Designing a minibinder against the monooxygenase MbtG

The target is MbtG, an L-lysine N6-monooxygenase from Streptomyces. Its binding site combines a largely hydrophobic surface of helices and loops with a strand whose backbone is open to hydrogen bonding.

Target sequence: MSPTPHPPRHEPEAPRDLAGIGIGPFNLSLAALAHPLTELDTVFYEQRPSFDWHPGLLIDGATLQVPFLADLVTLADPTSPWSFLNHLKTRDRLFPFYFAERFHIQRAEYDAYCRWVADSLPGLHFGHQVDAVRWNPERDVFEVDFTQLDTDGEAEALGRTYSKNIVLGVGTAPTSPNPSSPSSKPPACPSSTPRTTSSTATAS

Starting binder, 72 residues: SIVEDNDIIAILFTSKGETIIFTYKEGKAKVTEEQGSEGVTEFEMLMRVIQYIALTVIKIVIQNKKEDEAAQ

The binder's first strand and the following loop pair with the target backbone between K164 and V170. Its second helix crosses target F26 and L30, reaching W53 at one end and D17 at the other. All structures and outcomes here are computed rather than measured, and real binding may differ. Each round modifies the best design so far, called the parent.

Problem: What does S15N do in the loop after the binder's first strand?

Solution: Predicted affinity is about the same. Like serine, asparagine rests against target W135 and K164 and uses its backbone to hydrogen bond with K164 and N165. The starting design remains the parent.

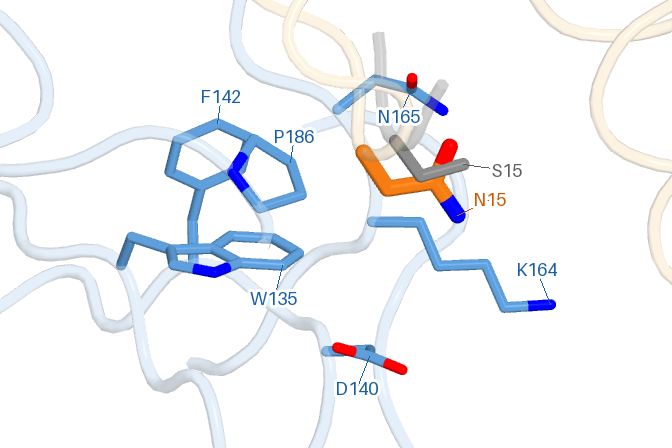
S15N near target W135, K164 and N165, with the old side chain gray, the new one orange and target residues blue. The close-ups each come from a single predicted structure, whose polar contacts are dashed; the text goes by what most predictions agree on, which may be fewer bonds.

Problem: How does L55K, on the second helix, fare?

Solution: It matches the parent in silico and is not kept. Lysine preserves leucine's contact with target A76 and adds a hydrogen bond to its backbone. The cost of partly shielding a charge from water may offset that bond.

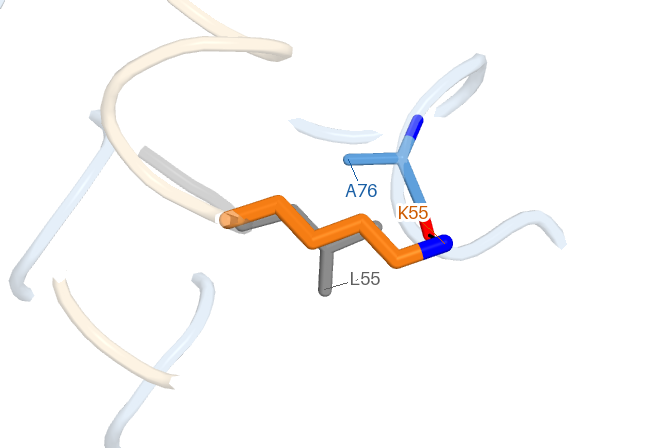
L55K beside target A76.

Problem: What happens when S15D puts a negative charge in the binder's loop?

Solution: Predicted affinity hardly moves, and the parent stands. Aspartate reproduces serine's contacts but forms no salt bridge with target K164, suggesting that this position works mainly through its backbone.

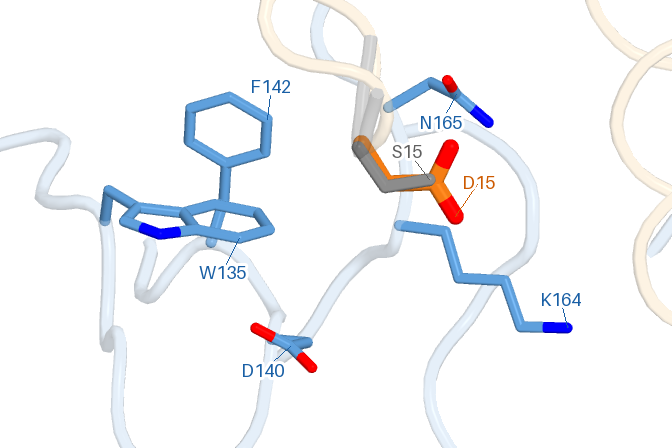
S15D with target W135, D140, K164 and N165.

Problem: What follows from A54L/K65E, both on the second helix?

Solution: Predicted affinity is far lower, and the pair is discarded. Alanine sits against target F26 and L30, while the larger leucine also reaches S29 and L33. At binder position 65, glutamate trades lysine's salt bridge with target D17 for one with K164, loses the hydrogen bond to the E39 backbone, and puts like charge beside D17. The pose shifts, and binder F43 leaves target W53 and Y110. Crowding, repulsion or both could be responsible.

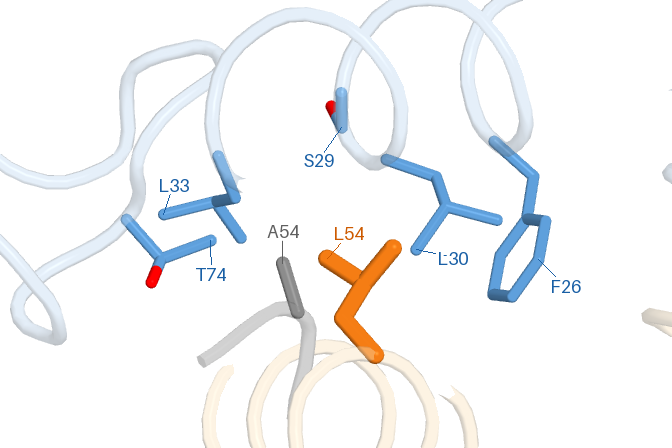
A54L among target F26, S29, L30 and L33.

Problem: How does the pair of loop substitutions S15N/S37G compare?

Solution: It outperforms the parent in silico, and both substitutions carry forward. Position 15 keeps its contacts, and neither residue at 37 steadily touches the target. Elsewhere, binder F43 gains target L58 and binder E44 loses target A70. Since S15N alone is neutral, S37G appears to matter, by itself or in combination. Glycine may allow its loop a less strained turn.

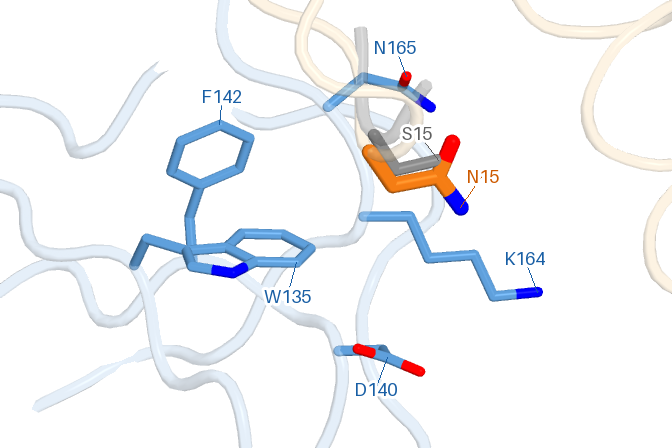
S15N beside target W135, F142, K164 and N165.

Problem: What is the effect of G27A in the binder's first helix?

Solution: Predicted affinity is higher, and this design becomes the parent. The contacts do not explain why: neither residue has a steady target partner, and binder M47 loses contact with target A70. Alanine favors helices more than glycine does, so it may stabilize the binder's own fold.

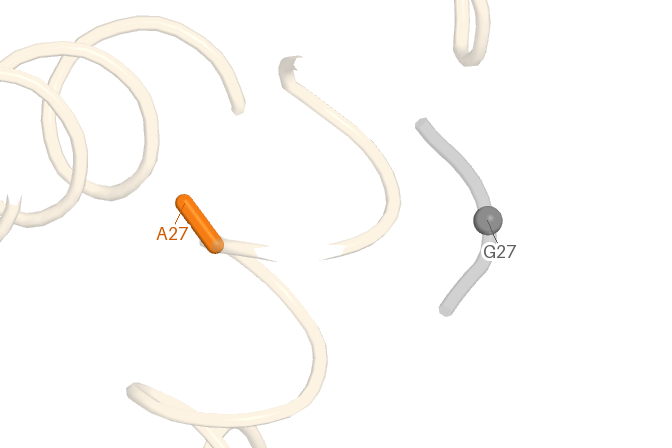
G27A, with the old binder overlaid on the new pose and no target residue near enough to draw.

Problem: What does I11L/K65R do across the first strand and second helix?

Solution: The design ties with the parent in silico and is set aside. Leucine retains the backbone hydrogen bond to target L168 but loses isoleucine's contact with V170. Arginine preserves lysine's salt bridge with target D17 and hydrogen bond to E39, though it approaches the similarly charged K164.

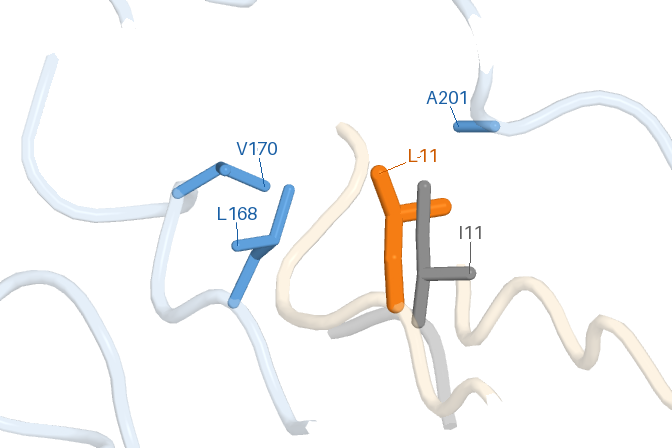
I11L with target L168 and V170.

Problem: Does I9L, in the first strand, change the prediction?

Solution: Modelled affinity is essentially unchanged, so isoleucine stays. Leucine gives up contact with target F26 but keeps the backbone hydrogen bond to V170, which may be this position's main contribution.

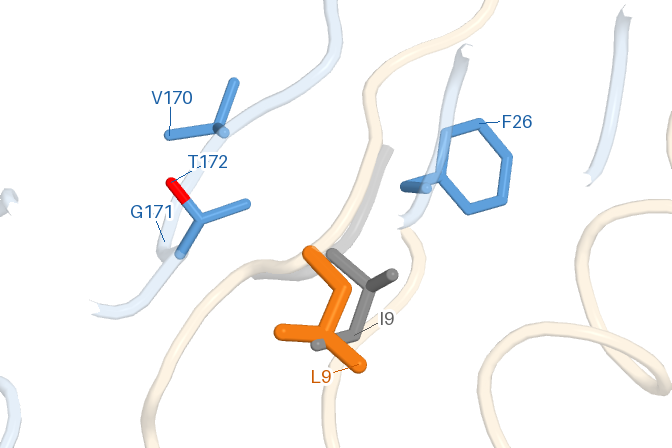
I9L near target F26, V170 and T172.

Problem: How does I9M/F43I, in the first strand and second helix, perform?

Solution: It draws level in silico and is not adopted. Methionine likewise loses target F26 while staying bonded to V170. At binder position 43, isoleucine holds target W53 and V66 but lacks the ring's contacts with P55, I59 and Y110. Partly filling this hydrophobic patch appears sufficient.

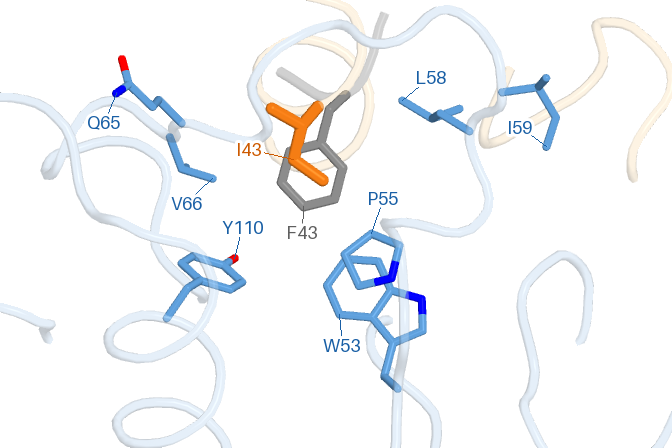
F43I among target W53, P55, I59, V66 and Y110.

Problem: What comes of adding a ring to the first strand with L12F?

Solution: No clear change in predicted affinity follows, and leucine remains. Phenylalanine settles against target N165 and V167, which leucine only grazes. Meanwhile binder N15 loses target W135 and binder A54 loses target F26, perhaps cancelling the gain.

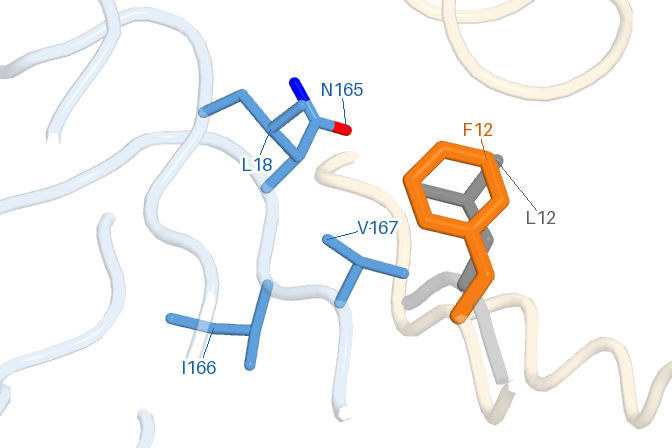
L12F beside target L18, N165 and V167.

Problem: What happens when I53A/L55A trims the second helix's side chains?

Solution: The variant performs much like the parent in silico and is not kept. Alanine at 53 still meets target F26, while alanine at 55 only brushes target A76, formerly in firm contact. Neither larger side chain seems essential.

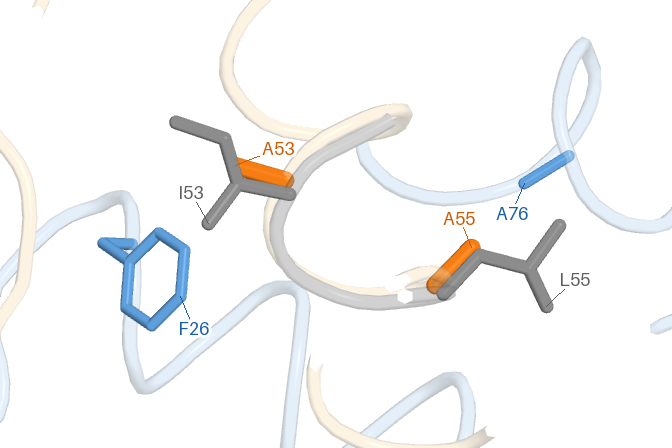
I53A/L55A with target F26 and A76.

Problem: How do the neighboring strand substitutions F13V/T14L fare?

Solution: Predicted affinity holds steady, as does the parent. Valine keeps target F142 and the backbone bond to I166, but gives up phenylalanine's packing against I166, L168, C189 and P190. Leucine meets target N165 more fully than threonine does, and binder N64 gains a hydrogen bond there. These changes may balance.

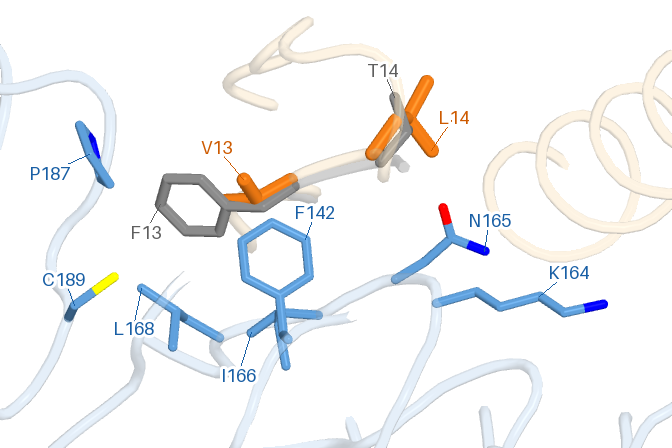
F13V/T14L near target F142, N165, I166 and L168.

Problem: What does F13M/N15S do to the strand and its adjoining loop?

Solution: This round is neutral in silico, and neither substitution is kept. Methionine retains target F142 and I166 but misses L168, C189 and P190. Serine makes the same contacts as asparagine, again suggesting little side-chain preference at binder position 15.

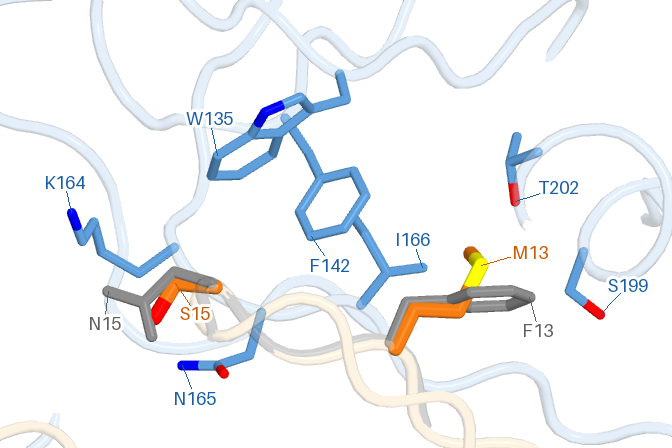
F13M/N15S with target W135, F142, K164 and I166.

Problem: What results from V61Y, late in the second helix?

Solution: Computed affinity is similar, so valine stays. Valine touches target D17 and N165, whereas tyrosine touches D17 and L40 and hydrogen bonds to D17. Binder K65 loses its salt bridge and binder I62 loses target L40, so tyrosine seems to take over its neighbors' partners.

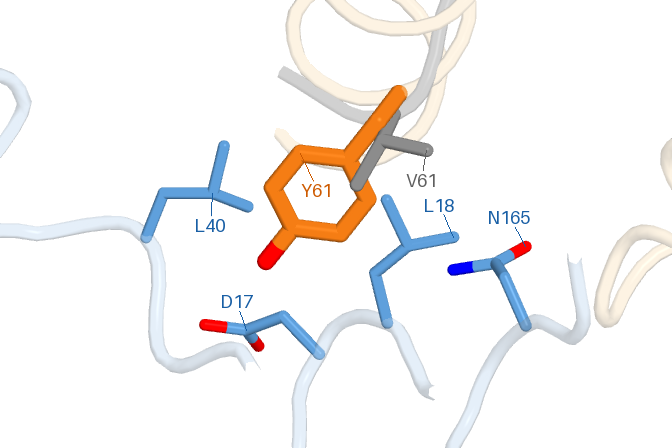
V61Y among target D17, L18, L40 and N165.

Problem: How does F13L/T14S, in the first strand, compare?

Solution: It keeps pace with the parent in silico without replacing it. Leucine holds target F142 and I166 while losing the ring's other partners, and the backbone bond survives. Serine, like threonine, only skims the target.

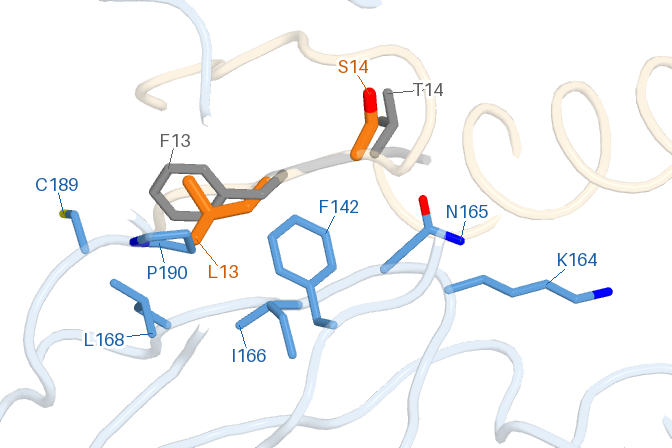
F13L/T14S beside target F142, I166, L168 and P190.

Problem: What happens when F13M/F43W replaces phenylalanines in the strand and second helix?

Solution: Expected affinity is little changed, and the parent is retained. Methionine again keeps target F142 and I166. Tryptophan covers much of the old ring's patch but loses target I59, so its extra bulk brings no evident advantage in this pair.

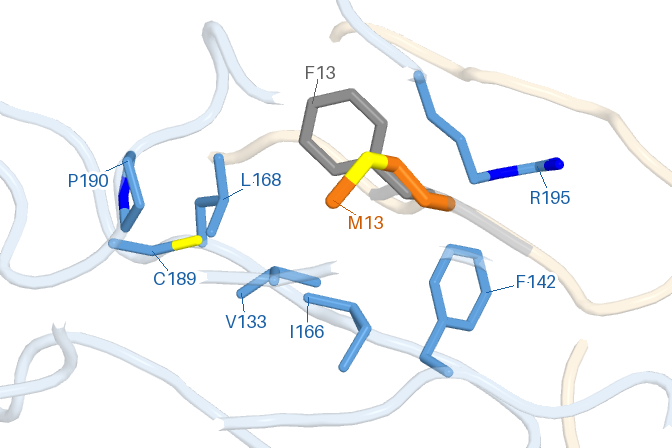
F13M near target F142, I166, L168 and C189.

Problem: Does I62V, on the second helix, make a difference?

Solution: The two designs are comparable in silico, and isoleucine stays. Valine still reaches target L40, probably enough for this spot, although binder V61 loses contact with target D17.

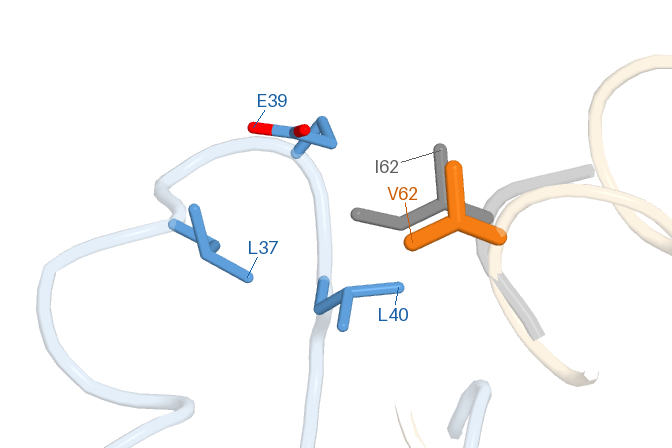
I62V with target L37, E39 and L40.

Problem: What does F13L/Q51I do in the strand and the middle of the second helix?

Solution: Predicted affinity stays about level, and the pair is not adopted. Leucine again keeps target F142 and I166. Isoleucine cannot make glutamine's hydrogen bonds to the backbone of target D71, L75 and A76, yet still nestles against L72, V73 and A76. Easier burial of a nonpolar side chain may compensate.

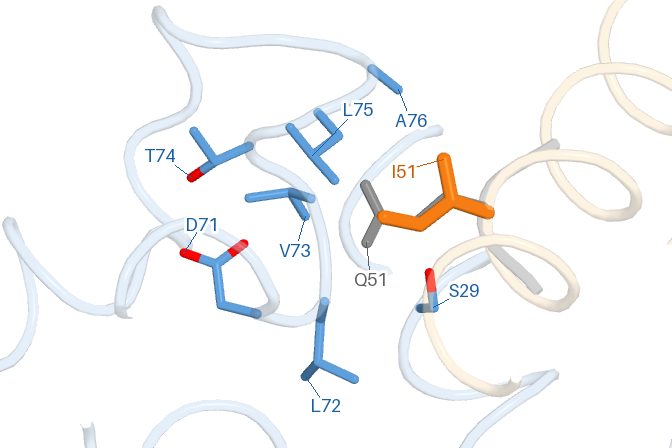
Q51I beside target D71, L72, V73, L75 and A76.

The best design overall carries S15N/G27A/S37G. Its modelled interface is confident, and its predicted affinity is far higher than the starting binder's.

Final sequence: SIVEDNDIIAILFTNKGETIIFTYKEAKAKVTEEQGGEGVTEFEMLMRVIQYIALTVIKIVIQNKKEDEAAQ

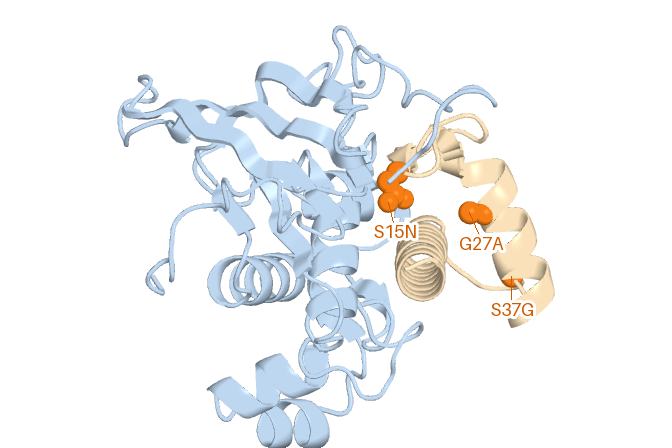
The final complex, with the target pale blue, the binder pale orange and the side chains changed by S15N/G27A/S37G as orange spheres.

The predictions favor a binder whose positions 9, 11, 13 and 15 pair through their backbones with target V170, L168, I166 and K164. Various hydrophobic side chains serve at 9, 11 and 13, and small polar ones at 15. Away from the interface, they favor alanine at 27 and glycine at 37, probably because these support the binder's fold.

Along the second helix, the favored design places a hydrophobic residue at 43 against target W53 and V66, and nonpolar residues at 50, 54, 57 and 58 along the target helix bearing F26 and L30. Glutamine or isoleucine suits binder position 51, and lysine or arginine at 65 complements target D17. Extra contacts alone bring no clear predicted gain. The combination to avoid is a bulkier residue at 54 with a negative charge at 65, though their separate effects remain unknown.